Side-chain changes in a minibinder against an Immunity protein 63 domain-containing protein

The surface covered by the binder comprised a helical stretch, where exposed hydrophobic side chains lay among charged ones, and the neighboring strands and loops. It belonged to an Immunity protein 63 domain-containing protein from Nostocales, and the binder was a 91-residue minibinder. All structures and binding effects described here were predicted by computation, and none was measured.

Target sequence: MDKIELNKKLNNGEQWGFRKDTNDHEYLGWILINKLPKLSFTPKREDYLEEYLYFIKLREAEKREKTPYHVIIKELRRDVHESGKYETGDDIRQKDNYYFSCIDDVEKFMHELGYSFDNIKHRGEIDAP

Starting binder sequence: GKKIIRFKDGAIVEIEEDPENDSYVVIINSKSEEIAEKLKQKIIDFFIELGYEPDDFPNIKLPADATEEEIDEAIKKEKHFNPRPFIIIKQ

Here is the predicted structure of the unmutated complex.
Amino acid sequence: MDKIELNKKLNNGEQWGFRKDTNDHEYLGWILINKLPKLSFTPKREDYLEEYLYFIKLREAEKREKTPYHVIIKELRRDVHESGKYETGDDIRQKDNYYFSCIDDVEKFMHELGYSFDNIKHRGEIDAP
Amino acid sequence: GKKIIRFKDGAIVEIEEDPENDSYVVIINSKSEEIAEKLKQKIIDFFIELGYEPDDFPNIKLPADATEEEIDEAIKKEKHFNPRPFIIIKQ
Repeated sequence: MDKIELNKKLNNGEQWGFRKDTNDHEYLGWILINKLPKLSFTPKREDYLEEYLYFIKLREAEKREKTPYHVIIKELRRDVHESGKYETGDDIRQKDNYYFSCIDDVEKFMHELGYSFDNIKHRGEIDAP
Repeated sequence: GKKIIRFKDGAIVEIEEDPENDSYVVIINSKSEEIAEKLKQKIIDFFIELGYEPDDFPNIKLPADATEEEIDEAIKKEKHFNPRPFIIIKQ
């Protein structure tokens, strides 16, 4: 998929990616790319905890404006995924998150990992969890 | 930085950014398991609003007298998540 077309799909809220080879047959792996939506603000601040969490939300909203492209690298137990059972944190071997300001930086990161947008697939085609 | 929030019922919530990751360490100290779980769920609901998933939250419970070293060791066992919001209940 050319980069302009992929960016349009990410702007529409779609998630695209790859099956990732693992060094262990018991685990399945994925690399997933999406564009983070803008955060909406809820004005409930009934105690000091909620007030502090609201400040965190403001800071996260600013980060998302600067680095809205999100890449997840995930590895999950094959037997859990194939059985359709609800996964837990113990079933996940890897879940790393990376954030980028533009699609060009995502492309560079994919290339460093050995992946090309030419072979990118929708999350449904790679049966992502 | 670290933020300490004290509740009238005696519960304490400490929230700190992990300087090694772009994530949070939240420590809930309460004598009441019911209150601790309610506070944990409120904090989880907040992170879900930010786009985290339920499987991002390892279940970490430590004794009330757990040291910083014991907390750090428990966090290290969860190295497969990055970034990481850790929510720890001390009872």

Each candidate was made from the template, meaning the best design up to that point, and compared with it. Changes always refer to the binder.

The first candidate carried K3L, at a first-strand lysine that rested against target Y52. It ranked worse. Leucine still touched Y52, so the local contact did not explain the result, although the salt bridge from binder E53 to target K95 disappeared elsewhere.

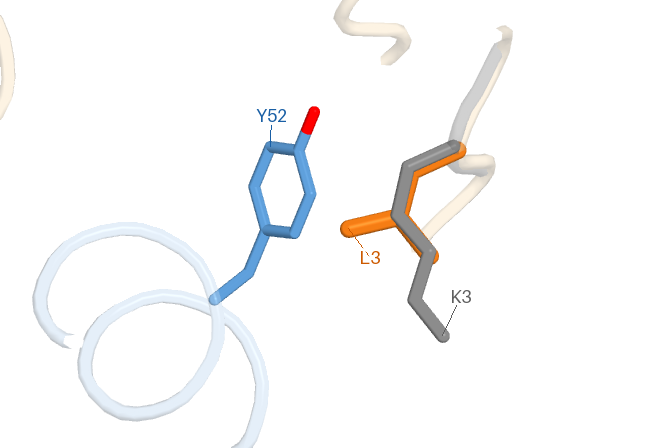
K3L beside target Y52, with the old binder overlaid on the new pose, the old side chain gray, the new one orange and the target blue. Dashes in these pictures mark polar contacts in a single prediction; the discussion ignores those that don't recur across predictions.

L50M/E53L altered a helix leucine that contacted target L39, K57 and E60 and a loop glutamate paired with target K95. Predicted binding was essentially unchanged. The binder shifted, losing the L39 contact and that salt bridge, while its I43 reached target L49 and L53. Gains and losses may have canceled.

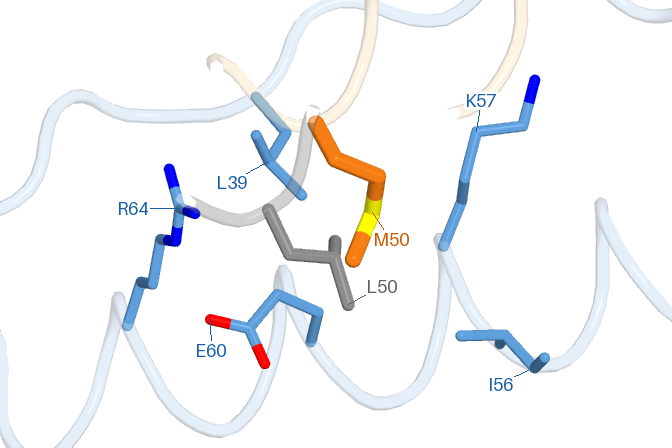
L50M among target L39, I56, K57, E60 and R64.

In E17M/N82K, the original glutamate formed a salt bridge with target R59, and the asparagine shared a backbone hydrogen bond with target N97. The candidate ranked level with the template. Methionine lay against target I56 and R59, perhaps compensating for the charge pair, and lysine preserved the backbone bond.

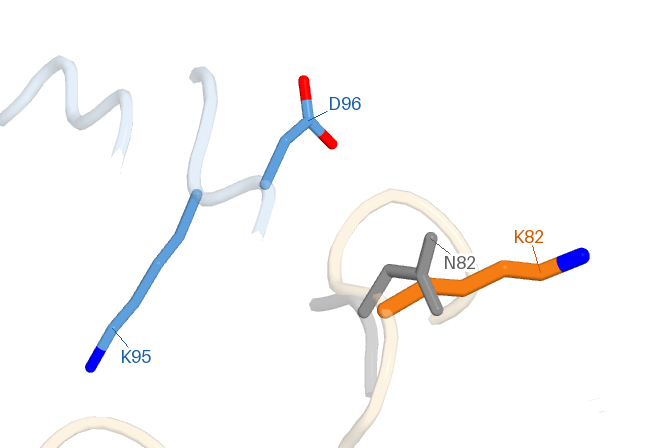
N82K near target K95 and D96.

L50D/H80K replaced the leucine lying against target L39, K57 and E60, together with a loop histidine that grazed target D96. The predicted loss was large, and the binder could not be placed reliably. A short, charged aspartate plausibly disrupted the leucine's packing, but neither change was tested alone.

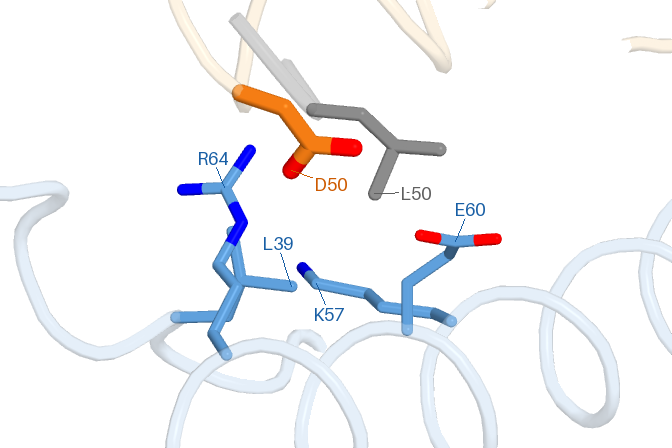
L50D overlaid on the earlier pose, with target L39, K57, E60 and R64.

H80G removed the same histidine's side chain, which only brushed target D96. The ranking hardly moved. In a shifted pose, the glycine backbone hydrogen-bonded to target K95, while binder E53 and D56 lost their salt bridges to that lysine, apparently an even exchange.

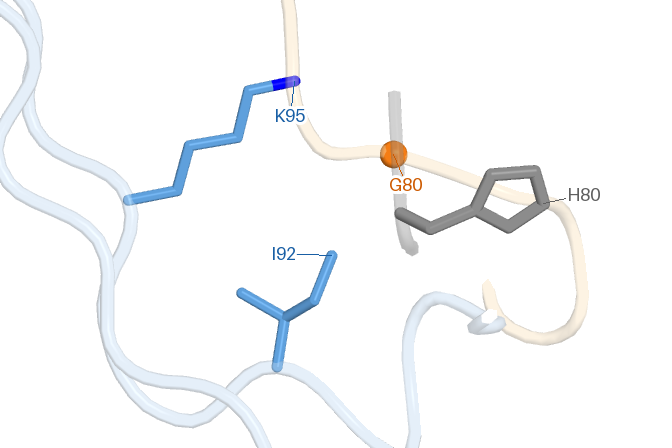
H80G with target I92 and K95, the old binder superimposed on the new pose.

F81Y added a hydroxyl to a loop phenylalanine that leaned on target I92 and K95. No clear effect on binding was predicted. Tyrosine retained both contacts and reached target Q94, suggesting that the shared aromatic ring supplied the useful packing.

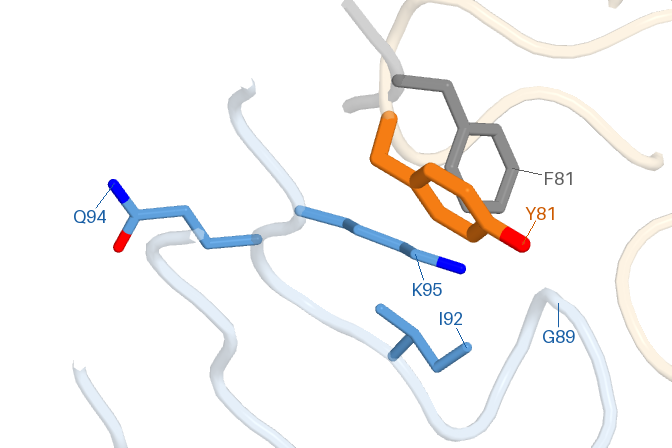
F81Y alongside target G89, I92, Q94 and K95.

G51D gave a side chain to a loop position that had only marginal contact with target R64. It was predicted to improve binding and became the template. The aspartate formed a salt bridge with R64, a likely source of the gain. Binder I43 also met target L49 and L53, and binder K79 hydrogen-bonded to the backbone of target G89.

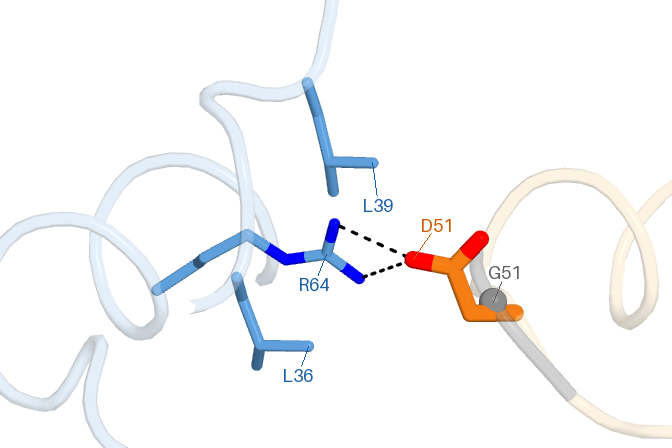
G51D with target L36, L39 and R64.

F7E introduced an acid where a first-strand phenylalanine touched target L49. This candidate performed much like the template in silico. Glutamate hydrogen-bonded to the L49 backbone but sat near the negative charge of target D47, so the new bond may have offset repulsion and lost packing.

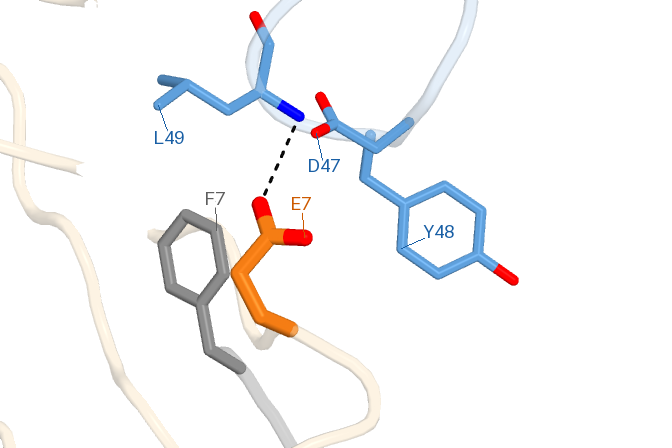
F7E near target D47, Y48 and L49.

L50M/D51N changed the leucine, which in this template lay against target E60, and the aspartate paired with target R64. The pair underperformed in silico. Methionine contacted target I56, K57 and E60, and asparagine held R64 through a hydrogen bond in place of the salt bridge. This candidate alone could not show which change was responsible.

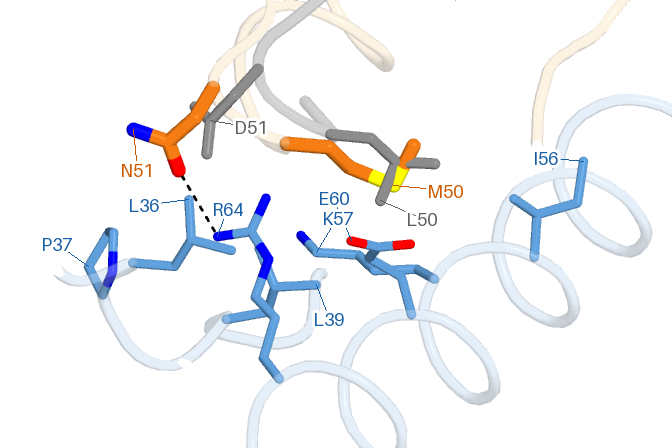
L50M/D51N with target residues including L36, P37, I56, E60 and R64.

L50M was then made by itself, at the leucine beside target E60. It was predicted to bind more weakly. Methionine again touched more target residues, but binder I43 lost target L49 and L53, and binder K79 lost target G89. The longer chain may have unsettled packing elsewhere, which could also account for the preceding result.

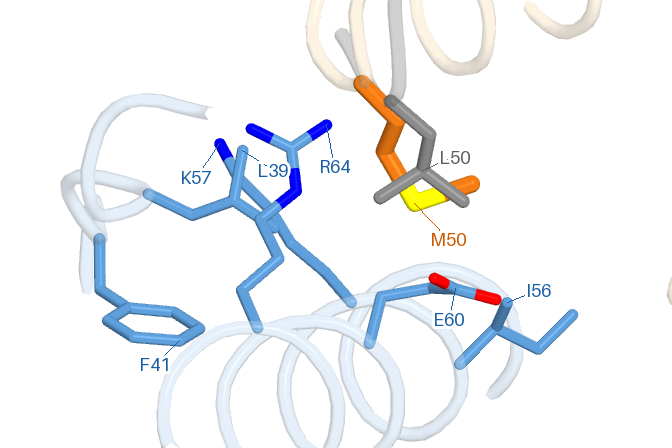
L50M surrounded by target L39, F41, I56, K57, E60 and R64.

N29Q/D51N combined a change at a strand position lacking stable target contact with another at the aspartate bridged to target R64. It ranked about the same. Binder N51 only skimmed target L36, P37 and R64, while binder E53 gained a salt bridge with target K74, possibly making up for the one removed.

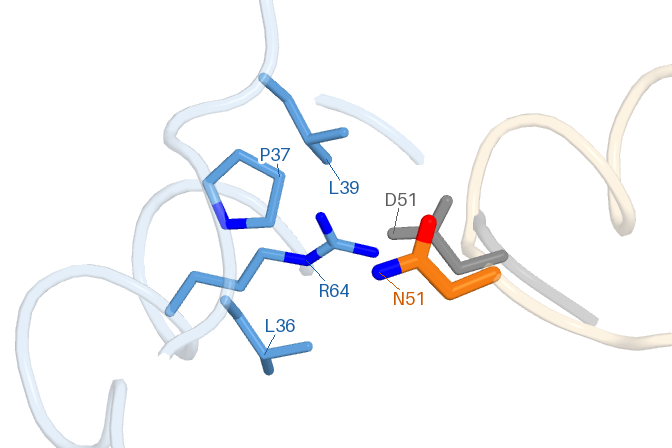
D51N near target L36, P37, L39 and R64.

E33K/P85V altered a helix glutamate and a strand proline, neither in steady contact with the target. It ranked far better and became the template, retaining D51. The new residues made no steady contact either, yet binder F47 now met target I56, binder L50 regained target L39, and binder Y52 hydrogen-bonded to target E60. The effect was presumably indirect. Valine suits a strand better than proline, which lacks a backbone amide hydrogen, but the two changes were never separated.

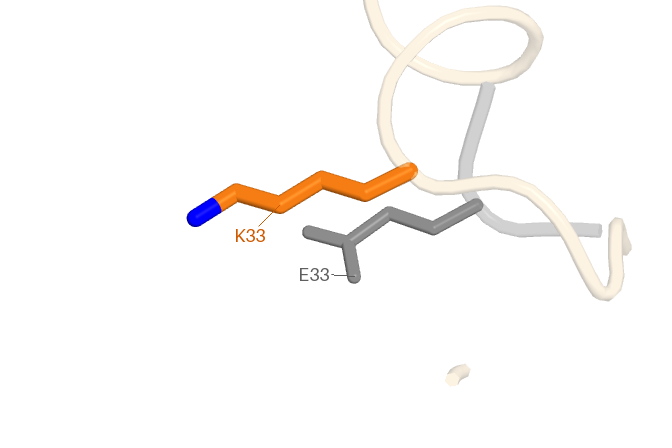
E33K, with no target residue close enough to be drawn.

D51N, alone on this template, neutralized the aspartate that paired with target R64. The result was a predicted gain, and the change was carried forward. Asparagine hydrogen-bonded to R64 and settled against target L36 and P37. A neutral amide may suit those nonpolar neighbors better than a charge. The earlier N51 candidates lacked this close packing, so the benefit probably depended on the surrounding design.

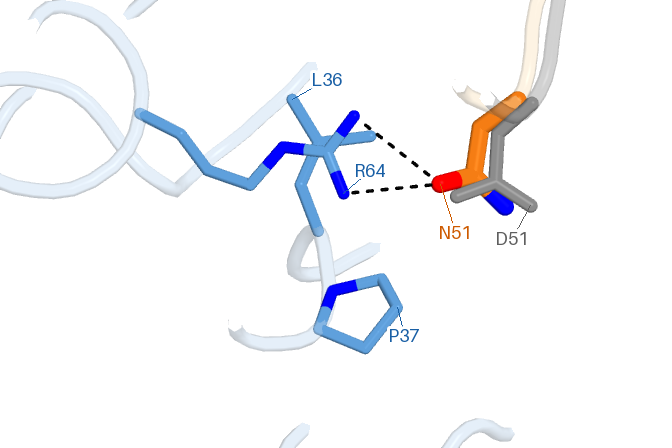
D51N beside target L36, P37 and R64.

F7D put aspartate in place of the phenylalanine resting on target L49. Neither a gain nor a loss was predicted. The L49 contact vanished and the acid lay near target D47, while binder I5 picked up target Y52. As with F7E, the ring appeared dispensable.

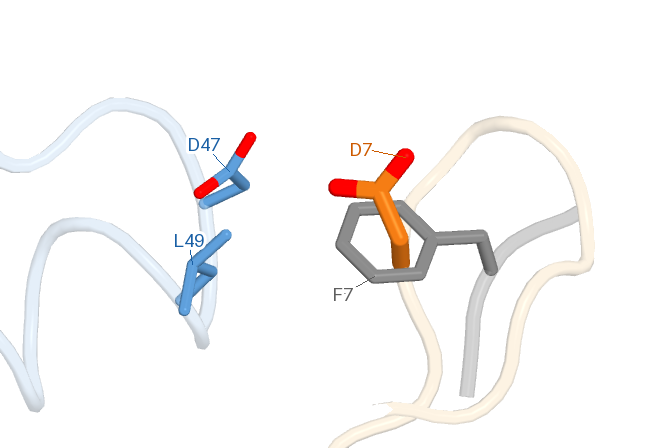
F7D with target D47 and L49.

E17L replaced the second-strand glutamate that formed a salt bridge with target R59. The candidate roughly matched the template. Leucine lay against R59, as methionine had, suggesting that nonpolar contact with the long arginine side chain could substitute for charge pairing.

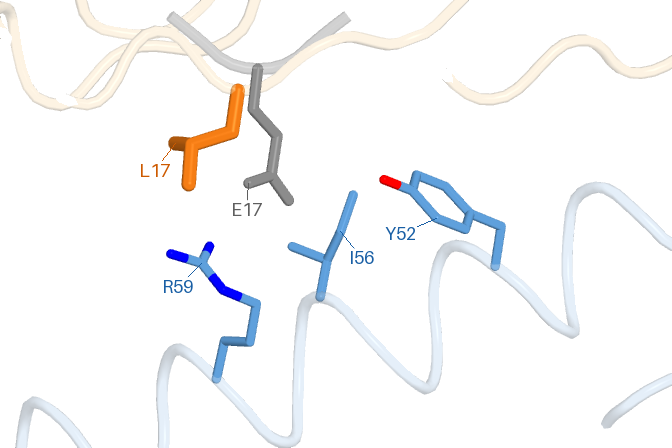
E17L among target Y52, I56 and R59.

R84N shortened a loop arginine that, in this template, lay along target N97 and hydrogen-bonded to target Y99. It was predicted to impair binding severely. Asparagine made no stable contact, probably for lack of reach. Hydrogen bonds from binder Y52 to target E60 and from binder H80 to target G89 also disappeared, and new salt bridges elsewhere did not compensate.

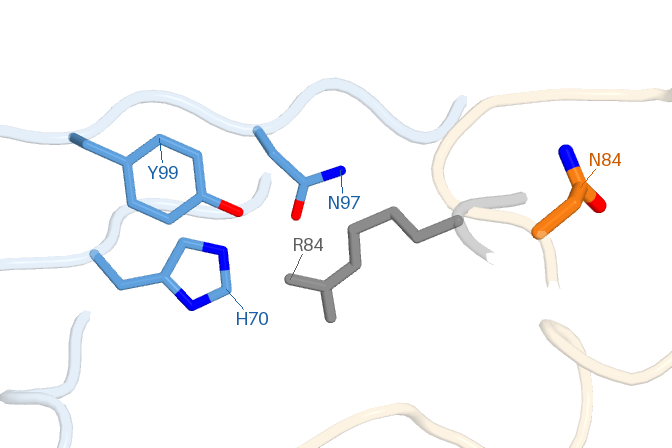
R84N near target H70, N97 and Y99.

D22T/D56Q removed two acids, the first paired with target K63 and the second scarcely touching target K95. It ranked far worse. Neither replacement held a target contact, and binder F47, N51 and Y52 lost target I56, P37 and E60, respectively. Loss of the K63 salt bridge was a plausible cause, although D56Q could have contributed.

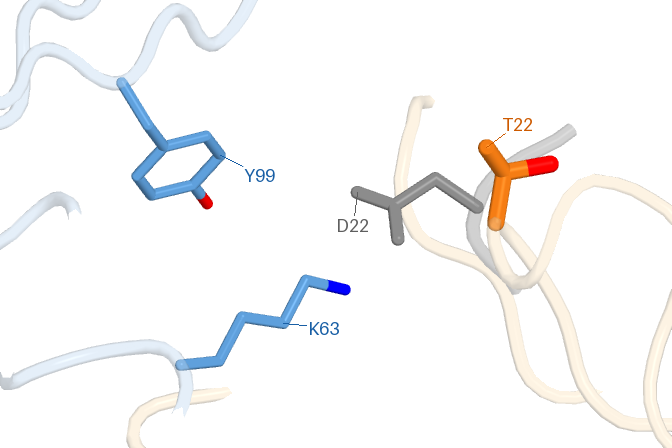
D22T with target K63 and Y99.

F7T/L50M changed the phenylalanine on target L49 and the leucine against target L39, K57 and E60. Predicted binding stayed about level. Threonine had no lasting contact, whereas methionine reproduced those of leucine. The cost of methionine thus seemed to depend on context.

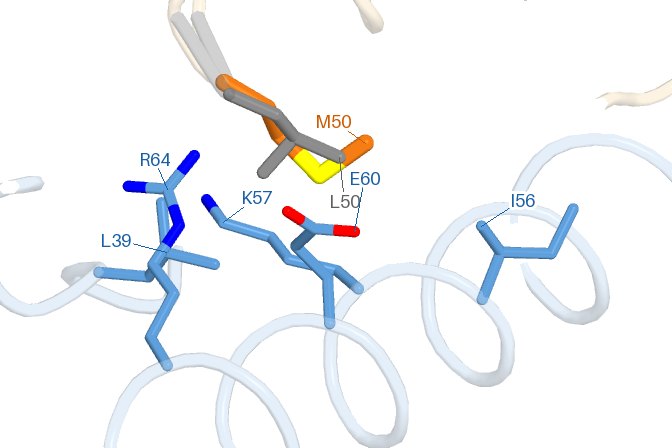
L50M beside target L39, I56, K57, E60 and R64.

I5Y/N82Q enlarged a strand isoleucine touching target Y48 and L49 and a loop asparagine hydrogen-bonded to target D96 and the K95 backbone. Weaker binding was predicted. Tyrosine added contact with target Y52, but glutamine exchanged both hydrogen bonds for a backbone bond to target N97, and binder L50 and Y52 lost target E60. Either the bulkier ring or the longer amide may have disturbed the fit.

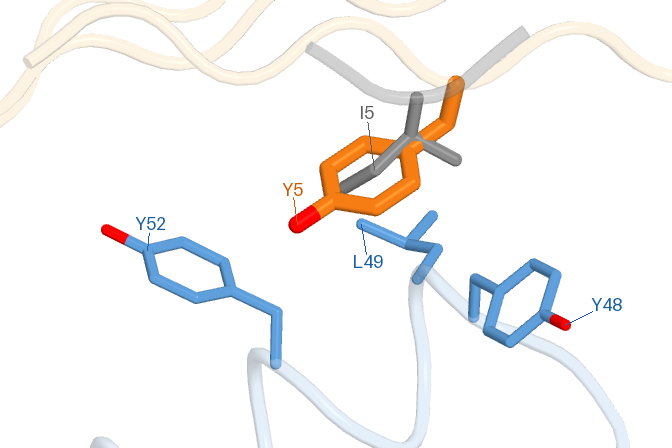
I5Y alongside target Y48, L49 and Y52.

The best design overall carried E33K/G51N/P85V relative to the start. It ranked far better than the starting binder, and its interface was predicted with confidence.

Final binder sequence: GKKIIRFKDGAIVEIEEDPENDSYVVIINSKSKEIAEKLKQKIIDFFIELNYEPDDFPNIKLPADATEEEIDEAIKKEKHFNPRVFIIIKQ

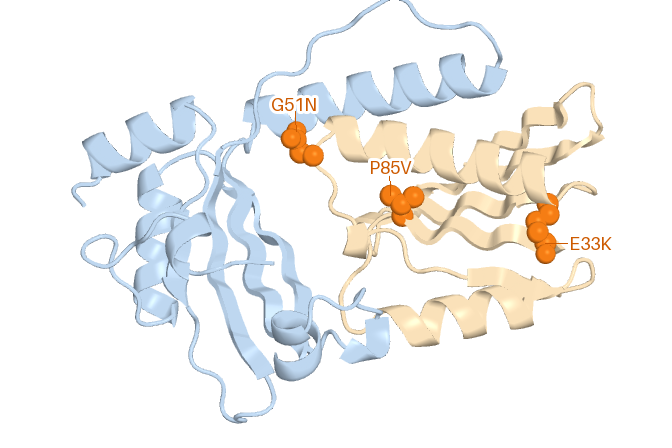
The whole final complex, with the target pale blue, the binder pale orange and the side chains of E33K/G51N/P85V as orange spheres.

Overall, the predictions favored hydrophobic packing along the target's helical stretch. Binder Y24, F46 and F47 covered target I56, and binder L50 lay against target L39, K57 and E60. Polar partners surrounded this patch: binder D22 met target K63, binder K42 met target D47 and E50, and binder Y52 hydrogen-bonded to target E60. At binder position 51, the preference was for a small polar side chain able to engage target R64, with asparagine best once K33 and V85 were present. That pair was favored despite making no steady target contact. On the target's strands, the favored arrangement had an aromatic ring at binder position 81 against target I92, hydrogen bonds from binder N82, and the long binder R84 reaching target N97 and Y99.

Binder positions 7 and 17 tolerated the replacements tried. The predictions argued against shortening R84 or placing leucine at position 3, and against the combinations L50D/H80K, D22T/D56Q and I5Y/N82Q. Methionine at position 50 was at best neutral, even where it touched more of the target than leucine did.